# Fitting a minibinder to a bacterial GIY-YIG domain-containing protein

The site on this bacterial GIY-YIG domain-containing protein posed a problem of polar chemistry. Acidic and basic side chains lay among loops rich in serine and asparagine, with little purely hydrocarbon surface. A binder covering such a site has to displace water and replace the hydrogen bonds that water supplied.

Target sequence: MVIGTHKVTLPPSMLQRGFWLYAWRVIAPDVQELVYVGRTGDNSSPNASPAYIRMGQHLGSAETQNALRKHLVNRGIPPETCQSFDLVAHGPIYPEVEKPENFSHEDQLLRKQLMEKHIPLRDIVGAMEKQLAEDLGKAGYTLLNTVKWRHKVDPELWKPIRAAFAEHFPRLKEVVDVR

Starting binder, 76 residues in three helices: DRRYRRLQREFDRADRAAYRTYRRHGYRAGLRVFRRRKREAERRGVIADDDRFNQMWDEAMEFLEWLGELRERQRR

Folding the sequences together gives this model.
Amino acid sequence: MVIGTHKVTLPPSMLQRGFWLYAWRVIAPDVQELVYVGRTGDNSSPNASPAYIRMGQHLGSAETQNALRKHLVNRGIPPETCQSFDLVAHGPIYPEVEKPENFSHEDQLLRKQLMEKHIPLRDIVGAMEKQLAEDLGKAGYTLLNTVKWRHKVDPELWKPIRAAFAEHFPRLKEVVDVR
Amino acid sequence: DRRYRRLQREFDRADRAAYRTYRRHGYRAGLRVFRRRKREAERRGVIADDDRFNQMWDEAMEFLEWLGELRERQRR
Repeated sequence: MVIGTHKVTLPPSMLQRGFWLYAWRVIAPDVQELVYVGRTGDNSSPNASPAYIRMGQHLGSAETQNALRKHLVNRGIPPETCQSFDLVAHGPIYPEVEKPENFSHEDQLLRKQLMEKHIPLRDIVGAMEKQLAEDLGKAGYTLLNTVKWRHKVDPELWKPIRAAFAEHFPRLKEVVDVR
Repeated sequence: DRRYRRLQREFDRADRAAYRTYRRHGYRAGLRVFRRRKREAERRGVIADDDRFNQMWDEAMEFLEWLGELRERQRR
């Protein structure tokens, strides 16, 4: 147990709901650098949470939300023994689809209508999540997770986003981009 | 790929069952159906190797809860 005062500063933009793309950098106790790639924008609901939510979820105790903790533990690395966790988050790439404050339609129709607007955005950002993970792997970073997705990136959309991550993962500059 | 299709099928069946129950008995009952169906699928090994697909159950339950709470607020 470590007793002390700890400061975290968040840019207010990380509170915005929407589709975010992010990568964790973890420094393990033996100084190994490990990377986890994710996004916001649900697969099966029209919700798209702010990026900062992932800070608590990924390392927390709630097993349905704590994938980063699980991957570390599966490697024999208790998260509490790591040297640091850095979250690099880009977004929101798209805002969360607007939910009505009132509606008279059947509940499944509302969900269907929201999902129809959500899915195309989810598919675009999911493609970039996959491409980010692939490019980080090609650059020599050790990935903690597998990202599977069936859509290909739009290279014009991906290019500036990839460049933003390359400022924080410099080995990306050494990897040929899509096309 | 086969694992994702199996997960999707199990999820879709559970989602339909949960919404049928929700309409008859309220959203908390619908959530219990979702949770039961999730546990049953996991016991049968219906698990993807991508975290995103495994999270679909909880995502849908969060939305059903939001929807149920919205409806309760509208009745007031």

All structures and outcomes here were computed by structure prediction, and none was measured in an assay. Each trial changed the binder and was compared with the parent, the best design up to that point.

## Trial 1

Tyr19→Leu, Lys38→Tyr and Arg71→Asp, one change in each helix, made a much poorer predicted binder. Tyr19 had rested against target Arg111, and Lys38 had grazed target Thr64. Arg71 had formed a salt bridge with target Asp107 and hydrogen bonds to the target backbone at Phe103 and His105. The variant could not be placed reliably. An acid facing Asp107 was a plausible cause, though not an isolated one.

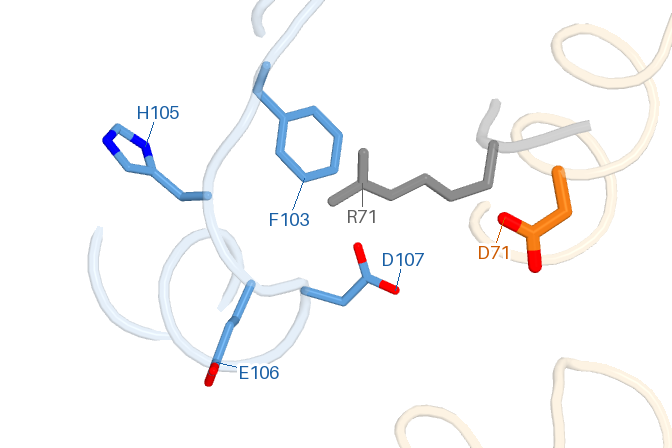
Arg71→Asp near target Phe103, His105 and Asp107, with the old side chain gray, the new one orange and target residues blue. Throughout, dashed lines are the polar contacts of just the one model drawn; the discussion ignores those that don't recur across predictions.

## Trial 2

With Asp51→Asn, early in helix 3, the modelled interaction got stronger. Asp51 had hydrogen-bonded to target Tyr36 and His71. The binder settled into a new position, where Asn51 bonded to target His58 and the backbone of Gln65 and Ala67, and to Tyr36 through its own backbone. Contacts with target Lys148 and Trp149 were among the losses. An amide can donate hydrogen bonds as a carboxylate cannot, which probably suited this niche. The variant became the parent.

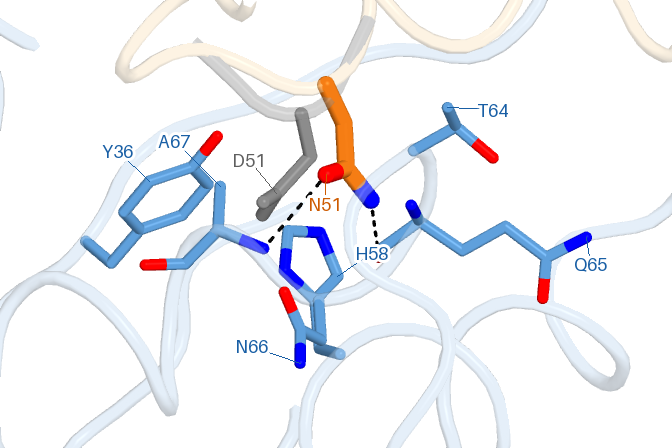
Asp51→Asn among target Tyr36, His58, Gln65 and Ala67.

## Trial 3

Phe63→Met, midway along helix 3, was predicted to weaken binding greatly. The ring had lain against target Pro46, Lys99, Arg111 and Leu114, and no dependable complex emerged without it. The hydrocarbon parts of those residues may have needed a broad, rigid partner. Phe63 stayed.

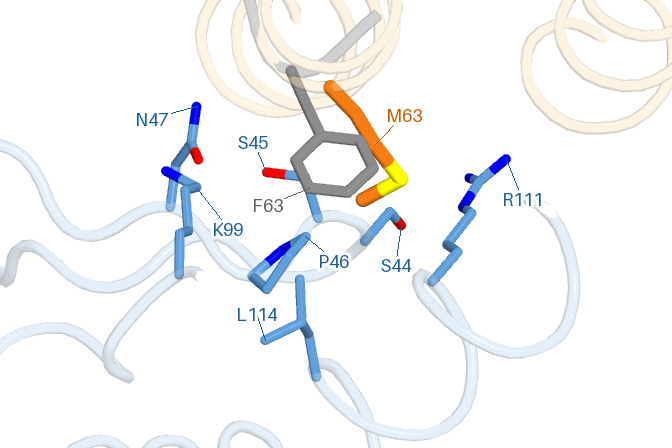
Phe63→Met beside target Pro46, Lys99, Arg111 and Leu114.

## Trial 4

Ile47→His, Asn54→Gln and Leu67→Gln together gave a far poorer predicted binder. Ile47, in the loop before helix 3, had touched target Glu63, while Asn54 and Leu67, in that helix, had met target Thr64 and Asp107 respectively. Two nonpolar side chains became polar, but the variant's placement was too uncertain to assign blame.

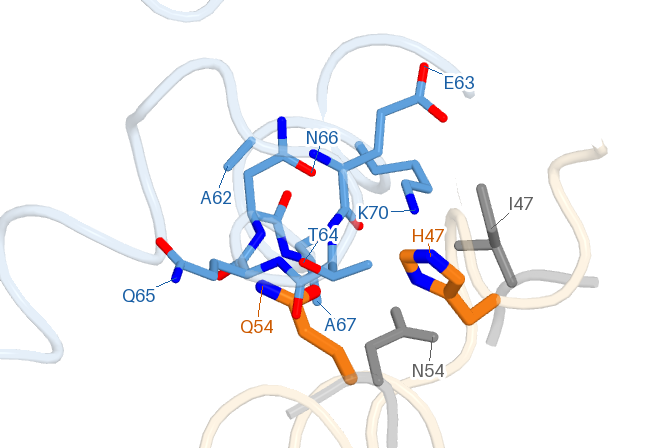
Asn54→Gln and Ile47→His near target Glu63, Thr64 and Lys70.

## Trial 5

After Asp1→His, Asn51→Asp and Arg71→Phe, the modelled interaction was much weaker. Asp1, at the binder's tip, had made no lasting contact. The other changes undid the amide gained in trial 2 and removed the charge facing target Asp107. Both could have contributed, although no trustworthy arrangement was found to inspect.

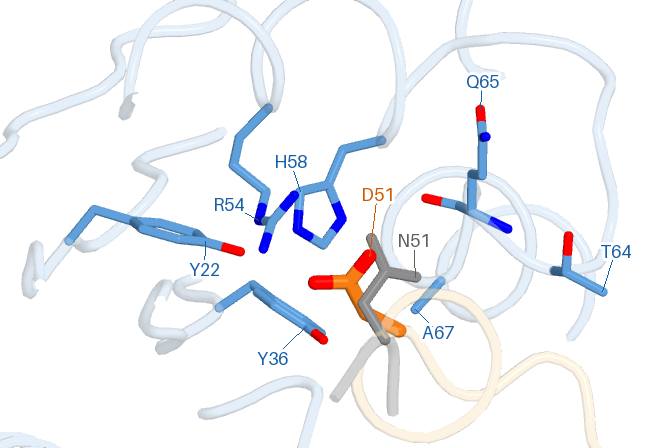
Asn51→Asp among target Tyr36, His58, Gln65 and Ala67.

## Trial 6

Arg23→Ser, Asn51→Gln and Arg52→Lys produced a better predicted binder. In helix 1, Ser23 gave up only a marginal contact with target Gln108. Gln51 kept the bonds to target Tyr36 and the backbone of Gln65 and Ala67, lost the one to His58, and reached Arg54. Lys52 retained the salt bridge to target Glu129 and lay against Arg39 without arginine's close approach of like charges, though it lost bonds to Asn43 and Lys148. Longer reach or eased repulsion might explain the gain, but no change could be credited alone. All three were carried forward.

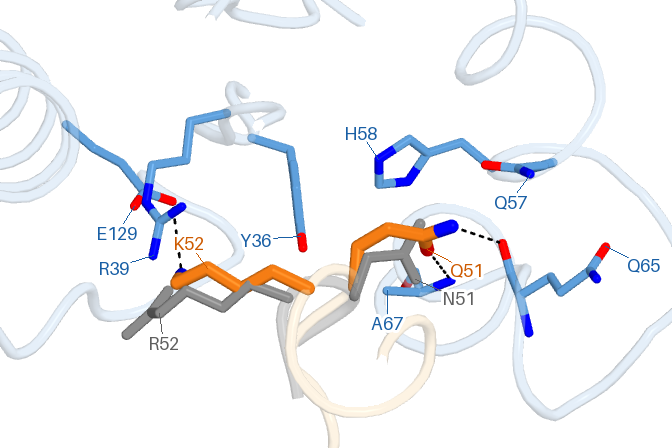
Asn51→Gln and Arg52→Lys with target Tyr36, Arg39, Gln65, Ala67 and Glu129.

## Trial 7

Leu67→Met was predicted to weaken binding sharply. Both side chains leaned on target Asp107, so the local contacts did not explain the result. Elsewhere, binder Asp49 left target His71, and binder Glu59 came close to the like charge of target Asp42. Leucine's particular shape may have helped seat helix 3, and it was retained.

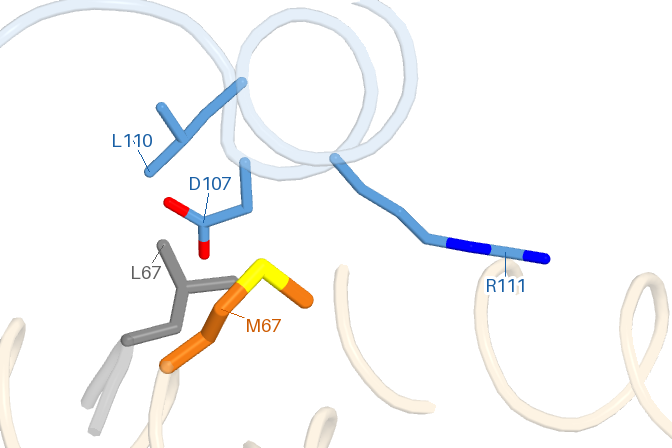
Leu67→Met beside target Asp107, Leu110 and Arg111.

## Trial 8

Ile47→Val left the modelled interaction about the same. Either loop residue only brushed target Glu63 and Lys70, so one carbon fewer apparently mattered little. The parent kept isoleucine.

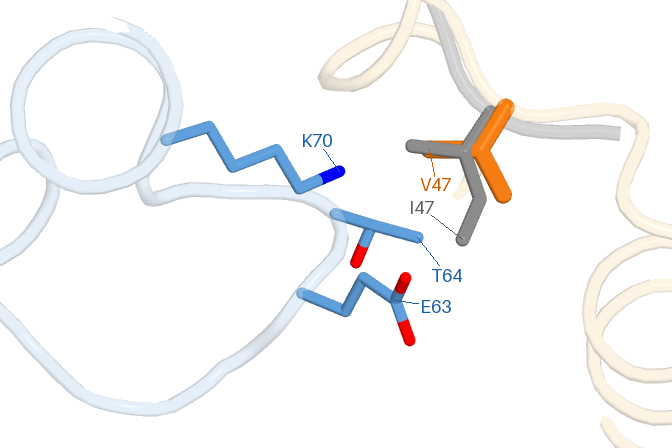
Ile47→Val near target Glu63 and Lys70.

## Trial 9

The combination of Glu42→Arg, Lys52→Ile and Glu62→Asp was a much poorer predicted binder. Glu42, in helix 2, had touched target Thr64. In helix 3, Lys52 and Glu62 had formed salt bridges with target Glu129 and Arg17. None of the replacements held a steady contact, and the binder moved. Losing both bridges probably hurt, since isoleucine has no charge and aspartate has less reach.

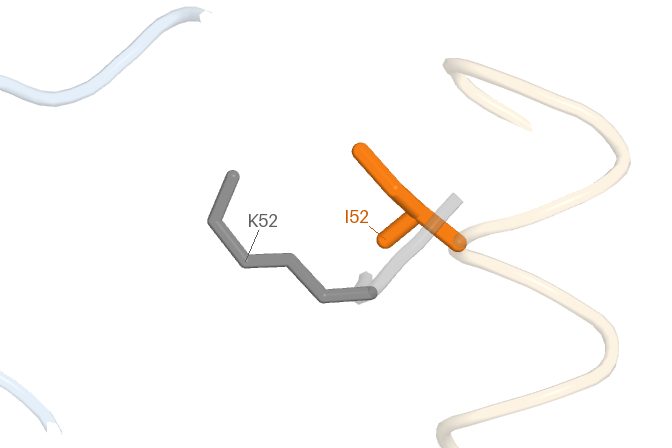
Lys52→Ile, with no target residue near enough to be drawn.

## Trial 10

The modelled interaction got far weaker with Lys38→Gly, Leu67→Val and Arg71→Glu, and the binder found no convincing position. Lys38 had only skimmed target Thr64, but glycine can loosen a helix. Both neighbors of target Asp107 also changed, one shrinking and the other reversing its charge. Any of these could have been costly.

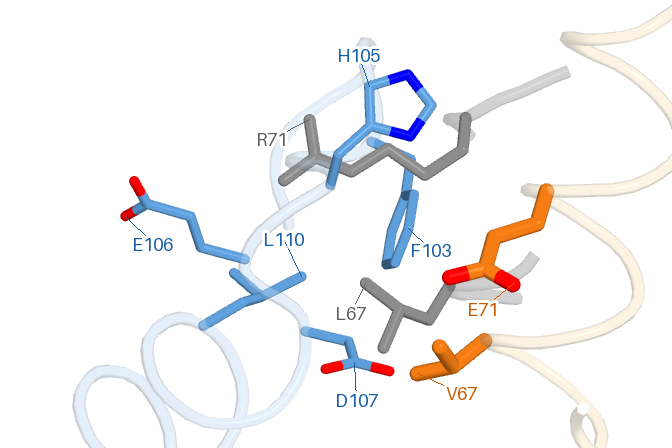
Arg71→Glu and Leu67→Val near target Phe103, His105 and Asp107.

## Trial 11

Arg71→Phe on its own was predicted to weaken binding severely. The ring still met target Phe103 and Asp107, but the salt bridge and backbone hydrogen bonds vanished, and the binder was displaced. Bulk evidently could not stand in for a positively charged hydrogen-bond donor. Arg71 remained.

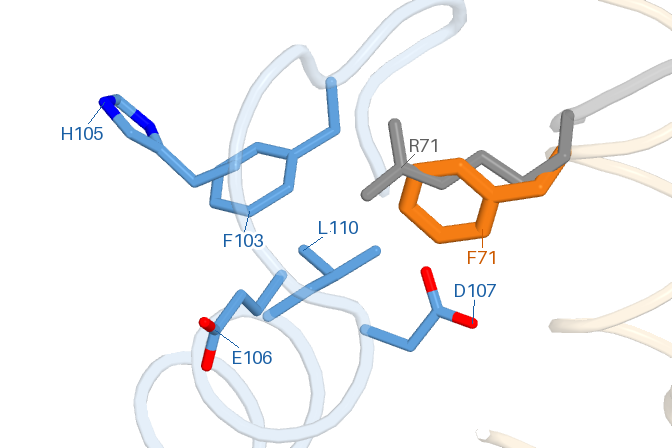
Arg71→Phe beside target Phe103, His105 and Asp107.

## Trial 12

Asn54→Gln, Ala60→Val and Leu67→Ile, all in helix 3, yielded a much poorer predicted binder. Asn54 had met target Thr64, Ala60 had lightly touched target Asp42 and Ser45, and Leu67 had met target Asp107. Valine and isoleucine branch near the backbone and suit helices less well, but without a reliable complex the cause stayed open.

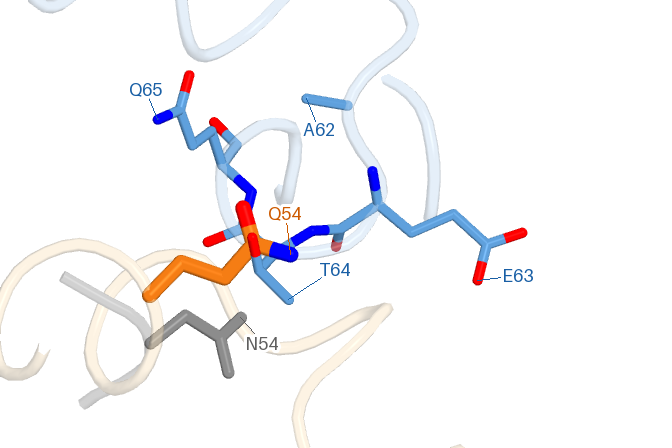
Asn54→Gln near target Glu63, Thr64 and Gln65.

## Trial 13

Lys38→Glu, Gln51→Glu and Phe63→Leu were predicted to weaken binding greatly. Besides reversing a charge near target Thr64, they put an acid in the niche by target Gln65 and Ala67 and removed the ring from target Pro46 and Leu114. The variant could not be positioned with certainty. The result agreed with trials 2 and 3 without separating the changes.

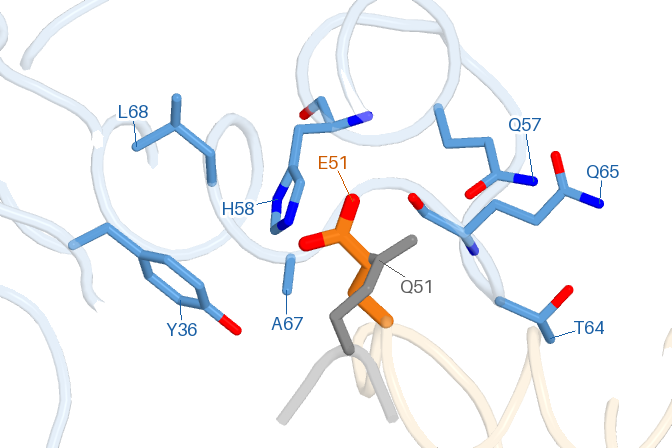
Gln51→Glu among target Tyr36, His58, Gln65 and Ala67.

## Trial 14

Asn54→Ser made no clear difference to predicted binding. Serine preserved the contact with target Thr64, and the backbone of binder Ala48 gained a hydrogen bond to target Lys70. Either small polar residue seemed adequate, and the parent was unchanged.

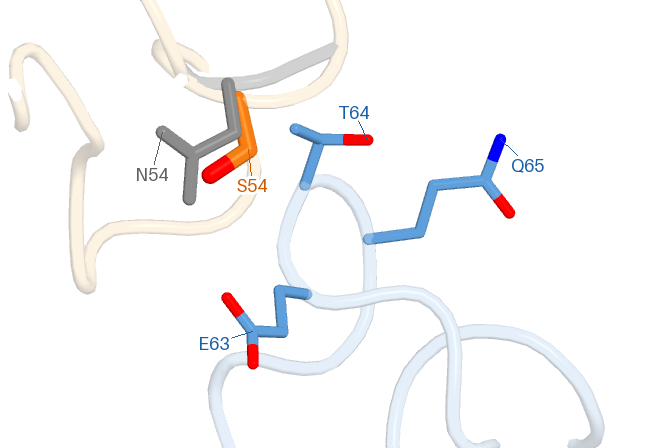
Asn54→Ser beside target Thr64.

## Trial 15

With Tyr19→Phe, Lys52→Glu and Glu62→Ser, the modelled interaction became much weaker. Phe19 kept target Arg111 and also touched Asp107 and Gln108. However, Glu52 faced target Glu129 with the same charge, and Ser62 exchanged the bridge to target Arg17 for a faint contact with Asn47. As in trial 9, the paired loss of salt bridges was the likeliest explanation.

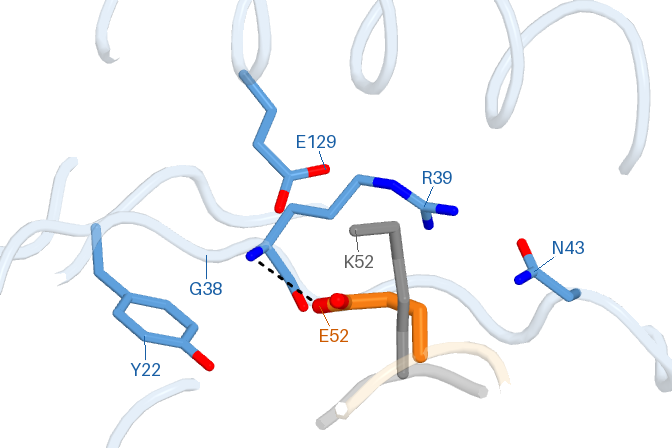
Lys52→Glu near target Arg39 and Glu129.

## Trial 16

Glu59→Arg, Arg71→Trp and Gln74→Ala, along helix 3, made a far poorer predicted binder. Glu59 had hydrogen-bonded to target Asn47 and Ser49, while Arg71 and Gln74 had both bonded to the backbone of target Phe103. No credible complex resulted, perhaps because polar contacts with two target loops were disturbed at once.

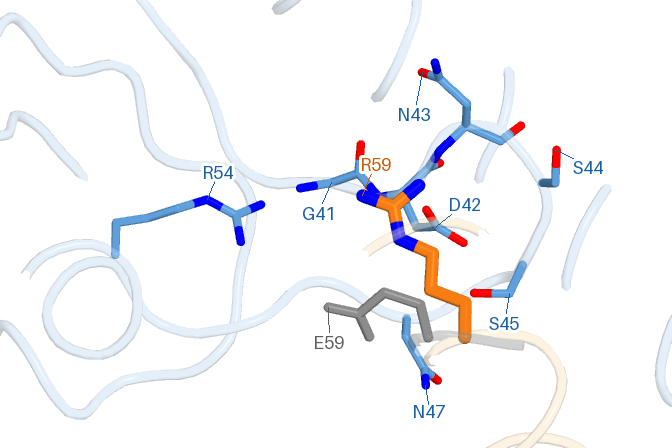
Glu59→Arg near target Asp42, Ser45 and Asn47.

## Trial 17

Glu59→Ala alone was predicted to weaken binding substantially, leaving the binder's placement uncertain. A methyl group could neither reach along target Asp42 nor accept hydrogen bonds from Asn47 and Ser49. Those bonds apparently outweighed any cost of holding one acid near another, and glutamate was kept.

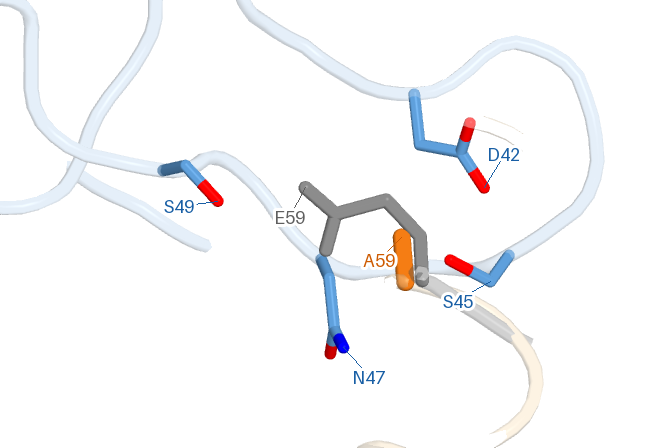
Glu59→Ala beside target Asp42, Asn47 and Ser49.

## Trial 18

Gln51→Glu by itself made the modelled interaction much weaker. Glu51 bonded to target Tyr36 and touched His58 and Ala67, but the bonds to the backbone of Gln65 and Ala67 were gone. Binder Asp49 also lost target His71. Because the two side chains are nearly the same shape, the difference pointed to charge and hydrogen-bond donation. The variant was set aside.

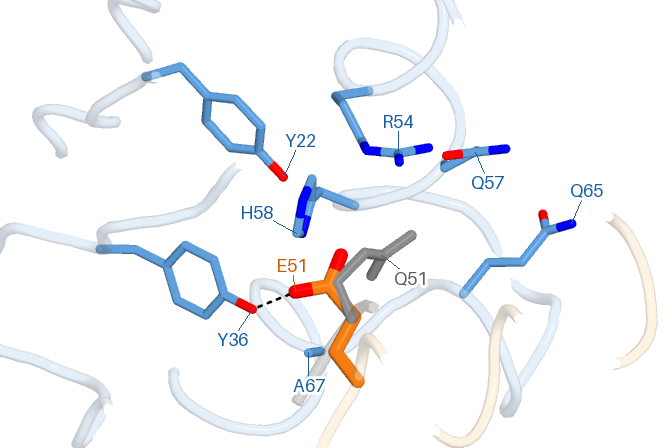
Gln51→Glu with target Tyr36, His58, Gln65 and Ala67.

## The resulting design

The best design came from trial 6 and differed from the start by Arg23→Ser, Asp51→Gln and Arg52→Lys. It was a far better predicted binder than the starting design, with a confidently modelled interface.

Its sequence: DRRYRRLQREFDRADRAAYRTYSRHGYRAGLRVFRRRKREAERRGVIADDQKFNQMWDEAMEFLEWLGELRERQRR

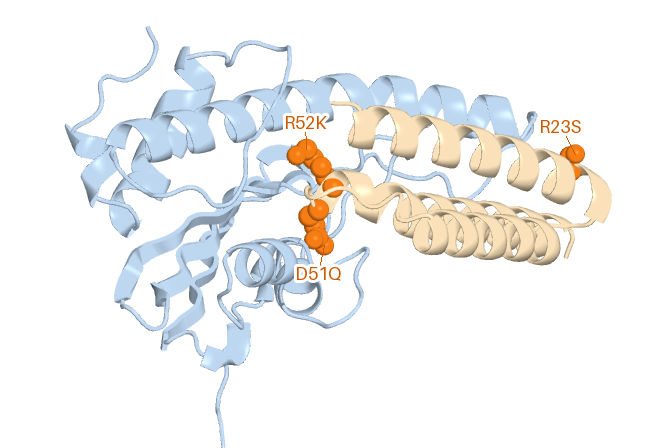
The whole final complex, with the target pale blue, the binder pale orange and side chains that differ from the start as orange spheres.

## What the predictions favored

Helix 3 of the binder carried most of the interface. Single changes supported a neutral amide at position 51, facing the backbone of target Gln65 and Ala67, and glutamate at 59, bonded to target Asn47 and Ser49. They also supported an aromatic ring at 63, against target Pro46 and Leu114, and leucine at 67 and arginine at 71, both beside target Asp107.

Combined changes suggested, less firmly, a positive residue at 52 for target Glu129 and glutamate at 62 for target Arg17. Positions 47 and 54 each tolerated a slightly smaller residue of similar character.

The predictions argued against an acid at 51, against trading the hydrogen-bonding side chains at 59 and 71 for nonpolar ones, and against treating methionine as a safe substitute at 63 or 67.